Substitutions in a nanobody designed against an Oligoflexus antitoxin family protein

The target is an MbcA/ParS/Xre antitoxin family protein from Oligoflexus.

Target sequence: MPNITAPSINQKERDRILTQAVLKAAGILALSQNDLSQIIGESEATMSRTFQGARTIRERSKEGELAVMLIRAFRSLDAIVGGKEQAIRHWFHTSNRHMGEMVPAELVKSVEGLSHVCAYLDAMRGKI

Starting nanobody, numbered sequentially along the chain: EVQLVESGGGLVQAGGSLRLSCVASGITLGDDIIAWYRQPPGNERDWVATIYGILIFYADSVKGRFTVSRDNAKNTLYLQMNSLEPEDTATYYCWDLNSFIWGQGTLVTVSS

All structures and outcomes described here are model-based predictions, and none has been tested by experiment.

1. N98F, in CDR3 of the binder, is predicted to strongly disfavor binding to the target. N98 has no stable contact with the target, and with phenylalanine in its place the complex can no longer be modelled reliably. There is no lost interaction to account for this, although a large hydrophobic ring may suit the loop less well than a small polar amide. The starting design remains the parent sequence, the best so far and the basis of the next trial.

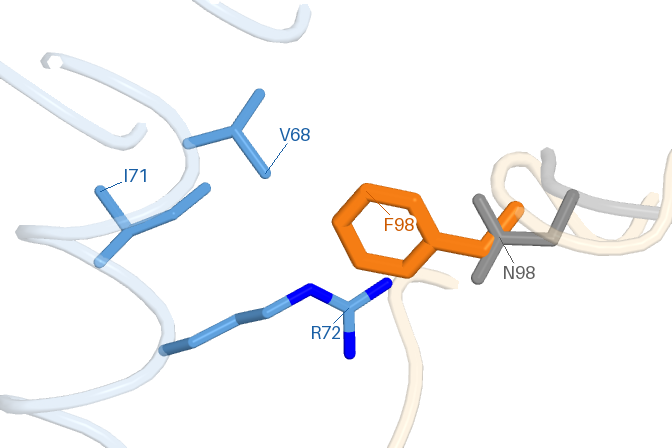
Close-up of N98F with target residues V68, I71 and R72; in all close-ups the old side chain is gray, the new one orange and the target's residues blue. Each close-up shows one of several predicted models, with close polar atoms joined by dashes; a bond that most other predictions lack is treated as absent in the text.

2. After Y52I in CDR2, the binder is expected to bind far more loosely. Y52 lies against the target's I71 and R75 and forms a hydrogen bond with the backbone of I71, whereas the isoleucine variant finds no dependable binding position. A short, branched side chain probably cannot cover the surface that a flat ring does, though this trial alone cannot separate the loss of the ring from that of the hydroxyl. Y52 is kept.

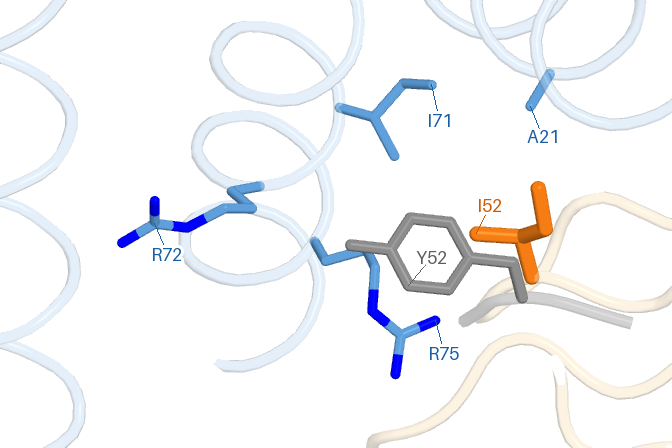
Close-up of Y52I with target residues A21, I71, R72 and R75.

3. If F57I in CDR2 and F100L in CDR3 are tested together, they should come out ahead of the parent sequence. F57 rests on the target's Q20, A21 and K24, and the smaller I57 keeps Q20 and K24. F100 lies against the target's R14, which L100 only grazes. Elsewhere, the binder's Y37 gains contact with the target's I17, and its Y52 with F74. Removing bulk may let the rest of the binder settle more closely, but neither substitution can be credited alone. Both are carried forward.

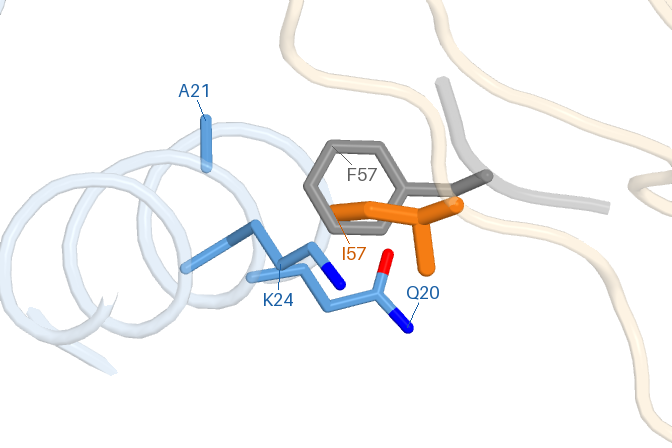
Close-up of F57I with target residues Q20, A21 and K24.

4. Introducing L55I into CDR2 raises the binder's predicted affinity for the target. L55 contacts the target's A21, K24, A25 and F74, a largely nonpolar patch if the aliphatic stem of the lysine is included. I55 keeps all but A21, and in CDR1 the binder's D31 gains a salt bridge to the target's K127. As leucine and isoleucine are the same size, the benefit presumably comes from shape, with the different branching perhaps adjusting how the binder sits. I55 joins the parent sequence.

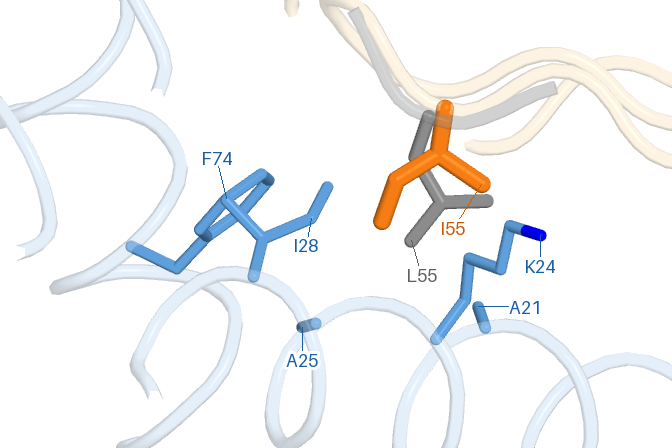
Close-up of L55I with target residues A21, K24, A25, I28 and F74.

5. With the parent sequence as the baseline, W95M in CDR3 sharply lowers computed affinity. W95 lies against I9, in the target's N-terminal loop, and against R14 in the helix that follows. With methionine, the arrangement of the complex becomes uncertain. A broad, rigid indole can meet both an aliphatic side chain and an arginine, and a thin, flexible thioether probably cannot do the same. W95 is retained.

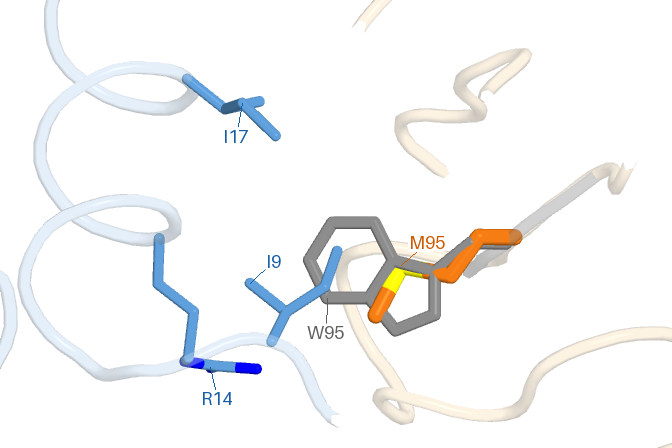
Close-up of W95M with target residues I9, R14 and I17, the variant laid onto the earlier design's pose.

6. G53E in CDR2, combined with W95M in CDR3, is predicted to weigh heavily against binding. G53 lies just within reach of the target's R75 and D78, so a glutamate there could meet either an opposite or a like charge, while W95M again removes the ring that covers the target's I9 and R14. No reliable complex emerges. Since W95M alone has a similar result, the trial shows only that G53E does not compensate for it. Neither substitution is kept.

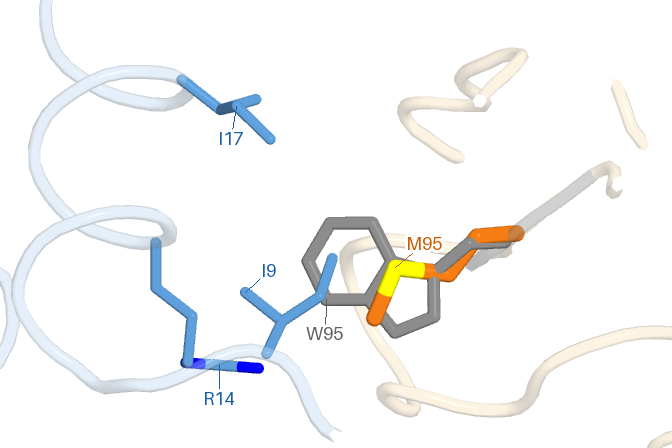
Close-up of W95M with target residues I9, R14 and I17, the variant laid onto the earlier design's pose.

7. After I55V in CDR2, the binder likely binds much more weakly. I55 sits against the target's K24, A25 and F74, and the valine variant cannot be placed on the target with any certainty. Valine has the same branching but is one carbon shorter, so it may fill this patch less completely. That small difference does not readily explain so large an effect. The parent sequence keeps I55.

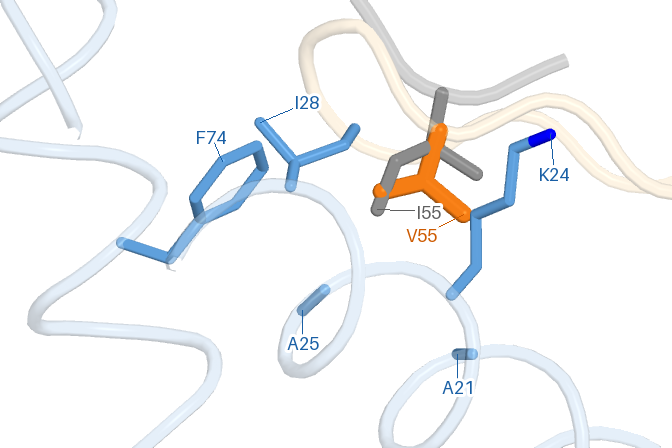
Close-up of I55V with target residues A21, K24, A25, I28 and F74.

8. In a test, T50F in CDR2 should fall far behind the parent sequence. T50 only brushes the target's I17, whereas F50 presses against both I9 and I17, and the binder shifts on the target. The binder's W47 gains contact with I17, and its Y52 with I17 and A21, but its D31 loses the salt bridges to the target's R75, R125 and K127. The ring appears to act as a wedge, adding local hydrophobic contact at the expense of charge pairing elsewhere. The substitution is discarded.

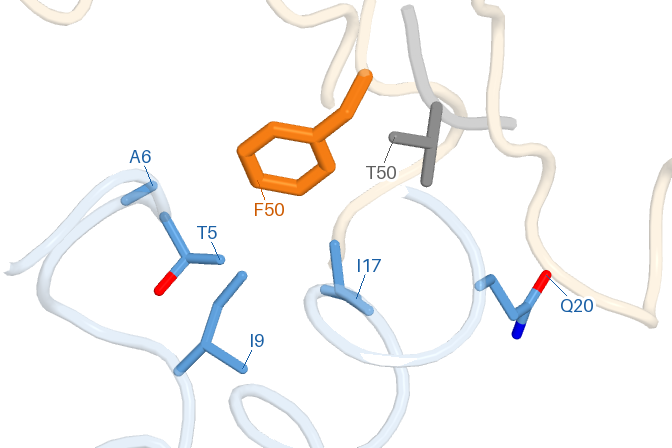
Close-up of T50F with target residues T5, A6, I9, I17 and Q20.

9. Introducing L100D into CDR3 increases the modelled affinity for the target. L100 makes only marginal contact with the target's R14, while D100 forms a salt bridge with it. The likely reason for the gain is that a little-used hydrophobic side chain gives way to a carboxylate that complements the arginine's positive charge. D100 is carried forward.

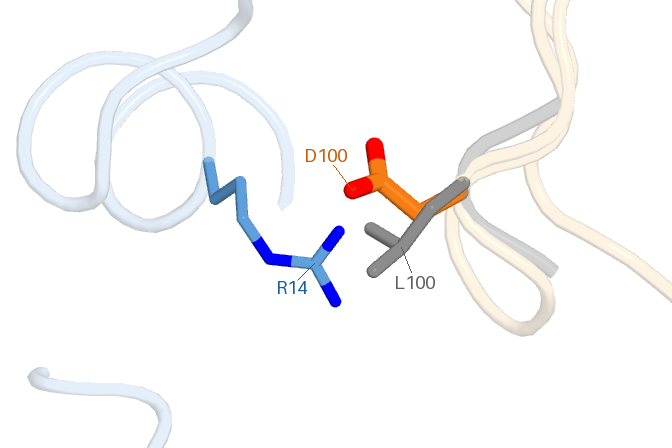
Close-up of L100D with target residue R14.

10. Relative to the parent sequence, G30T in CDR1 keeps predicted affinity near baseline. The backbone of G30 forms a hydrogen bond with the target's R75, and T30 preserves it while also bonding to R75 through its side chain. The binder's I33 gains contact with the target's I71, its T50 forms a hydrogen bond with Q20, and its R70 no longer lies near the like-charged R75. These apparently helpful changes bring no clear gain, perhaps because new hydrogen bonds largely replace ones made with water. G30 stays.

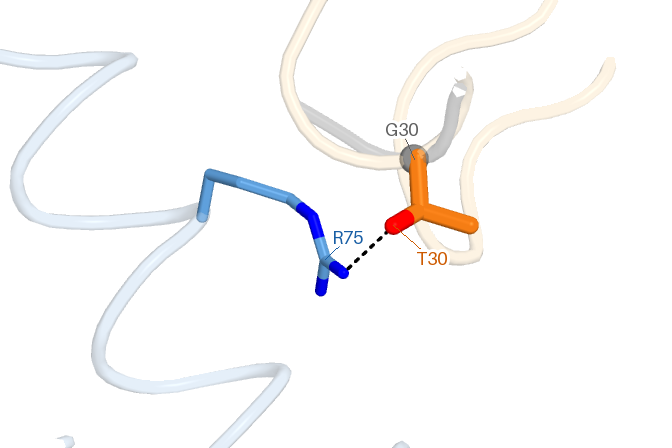
Close-up of G30T with target residue R75.

11. I54L, within CDR2, is predicted to have a roughly neutral influence on binding. Both side chains lie against the target's I28, F74, D78, G83 and E85, and both residues form a backbone hydrogen bond with D78. The binder's neighboring I55 also comes to touch the target's I28. The site seems to accept either branching pattern in a hydrophobic side chain of this size. The parent sequence is unchanged.

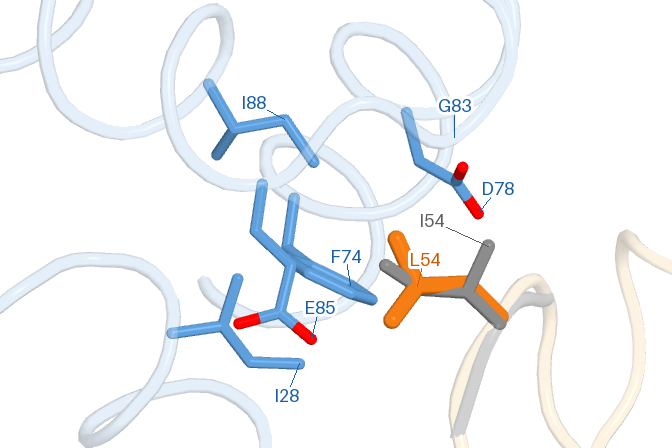
Close-up of I54L with target residues I28, F74, D78, G83, E85 and I88.

12. After D100F in CDR3, the binder is expected to hold the target far less tightly. The salt bridge from D100 to the target's R14 is removed, and no trustworthy model of the complex results. The lost charge pair plausibly contributes, but it cannot be the whole explanation, because the starting design carries F100 and is modelled with that ring against R14. The effect may depend on the substitutions since made at positions 55 and 57. D100 is retained.

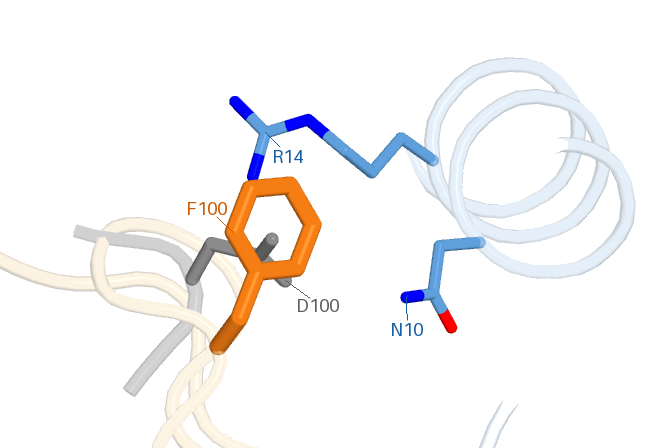
Close-up of D100F with target residues N10 and R14.

13. If Y52F in CDR2 is tested, it should come out about level with the parent sequence. F52 keeps the tyrosine's contacts with the target's I71, F74 and R75 but lacks its hydrogen bond to the I71 backbone. Elsewhere, the binder's T50 gains a hydrogen bond to the target's Q20, and its I55 reaches I28. Taken with Y52I, this suggests that the aromatic ring matters much more than the hydroxyl. With no advantage from the change, Y52 stays.

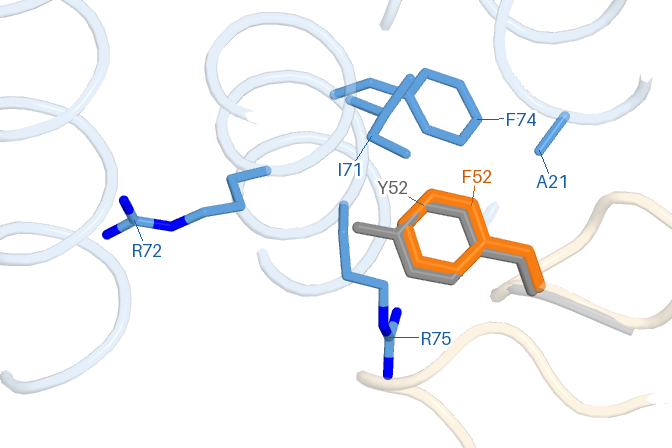
Close-up of Y52F with target residues A21, I71, R72, F74 and R75.

14. Introducing I54G and I55V together into CDR2 lowers predicted affinity. G54 gives up the contacts of I54 with the target's I28, F74, G83 and E85, loses the backbone hydrogen bond to D78 and only skims that residue. V55 still meets the target's K24, A25 and F74, and the binder's T50 gains a hydrogen bond to Q20. The vacated site at position 54 is a plausible cost, but I54G is not tested alone. The pair is also less damaging than I55V by itself was in trial 7, which the contacts do not explain. Neither substitution is adopted.

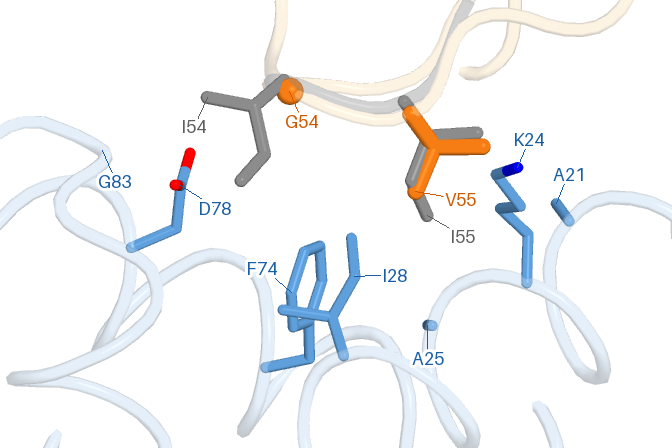
Close-up of I54G and I55V with target residues A21, K24, A25, I28, F74, D78 and G83.

15. Against the parent sequence, L97F in CDR3 leaves computed affinity about the same. L97 contacts the target's R14 and I17 and forms a backbone hydrogen bond with R14. F97 keeps these interactions and extends to the target's L18 and E59. However, the binder's W95 and D100 lose their contact and salt bridge, respectively, with R14, and its D31 loses the salt bridge to R75. The gains and losses appear to cancel, and L97 is kept.

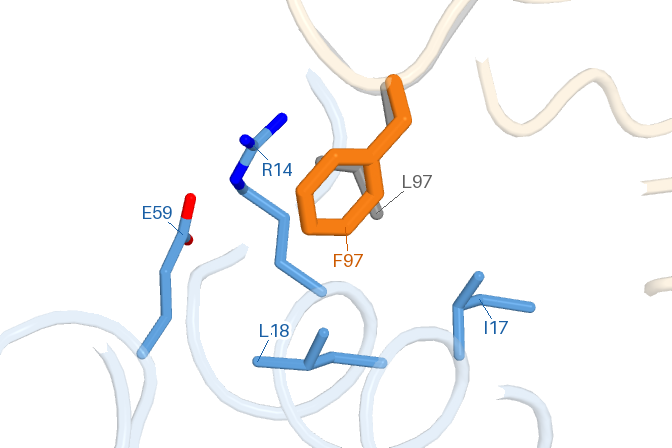
Close-up of L97F with target residues R14, I17, L18 and E59.

16. A35F, in CDR1, is predicted to be highly unfavorable to binding. A35 makes no lasting contact with the target, and the phenylalanine variant yields no credible binding arrangement, so the contacts offer no explanation. One possibility is that a large ring at this position crowds the neighboring binder side chains that do meet the target. The parent sequence keeps A35.

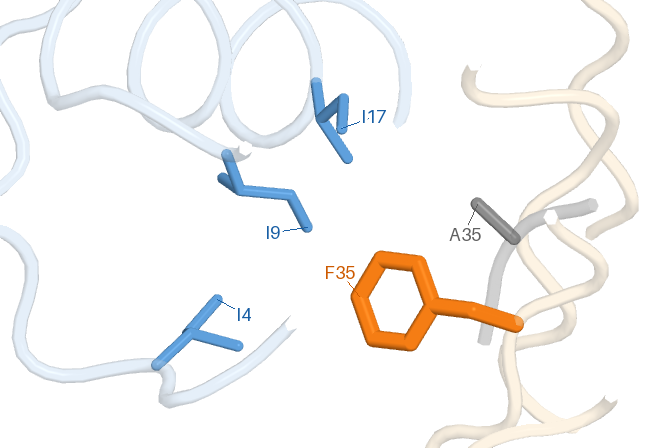
Close-up of A35F with target residues I4, I9 and I17.

17. After Y52E in CDR2, the binder likely binds far more loosely. E52 still touches the target's I71 and forms a salt bridge with R75, but it loses the tyrosine's contact with F74 and its hydrogen bond to the I71 backbone. The binder's G30 and D31 lose their hydrogen bond and salt bridge to R75, with D31 bonding through its backbone instead, and its R45 leaves the target's P7. New contacts from the binder's T50 to Q20 and from its I55 to I28 do not compensate. The glutamate seems to compete for an arginine that is already engaged, while giving up the aromatic ring. Y52 is retained.

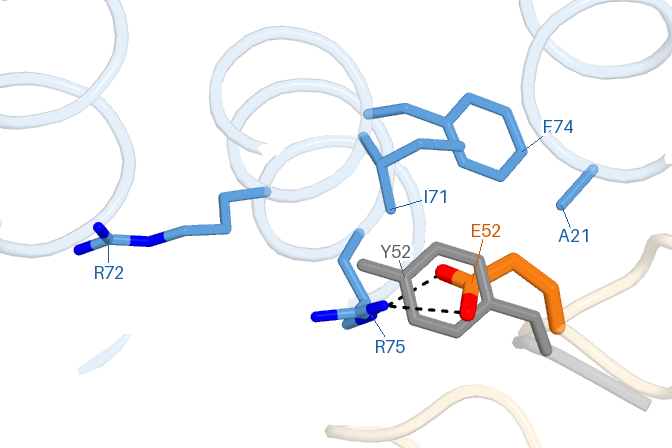
Close-up of Y52E with target residues A21, I71, R72, F74 and R75.

The best design overall is the one produced in trial 9. It differs from the start by L55I, F57I and F100D, is predicted to bind much better, and has a confidently modelled interface.

Final sequence: EVQLVESGGGLVQAGGSLRLSCVASGITLGDDIIAWYRQPPGNERDWVATIYGIIIIYADSVKGRFTVSRDNAKNTLYLQMNSLEPEDTATYYCWDLNSDIWGQGTLVTVSS

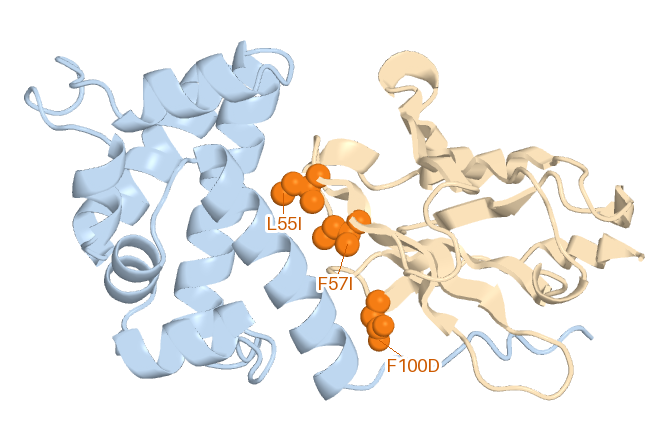
The whole final complex, with the target in pale blue, the binder in pale orange and the side chains that differ from the start as orange spheres.

The predictions favor a binder that fits closely fitting hydrophobic side chains to the target's helices and sets acidic residues beside its basic ones. In CDR2, they favor an aromatic ring at position 52, tyrosine or phenylalanine, against the target's I71, F74 and R75. Position 54 accepts isoleucine or leucine beside the target's I28 and F74, and position 55 prefers isoleucine to leucine or valine against K24, A25 and F74. Isoleucine at position 57 suits the target's Q20 and K24, although it is tested only alongside another substitution.

In CDR3, the predictions favor surrounding the target's R14 with tryptophan at position 95, leucine or phenylalanine at 97 and aspartate at 100. In CDR1, D31 pairs with the target's R75, R125 and K127, while framework residues Y37, R45, W47 and W102 cover the target's N-terminal loop and first helix. These CDR1 and framework roles rest on the modelled contacts alone, since none of these residues is substituted.

The predictions disfavor phenylalanine in place of the small residues at binder positions 35, 50 and 98 or of the aspartate at 100. They also disfavor losing the ring at 52 or 95, and shortening 54 and 55 together. An added contact or salt bridge is not expected to help when it displaces those the binder already makes, particularly around the target's R14 and R75.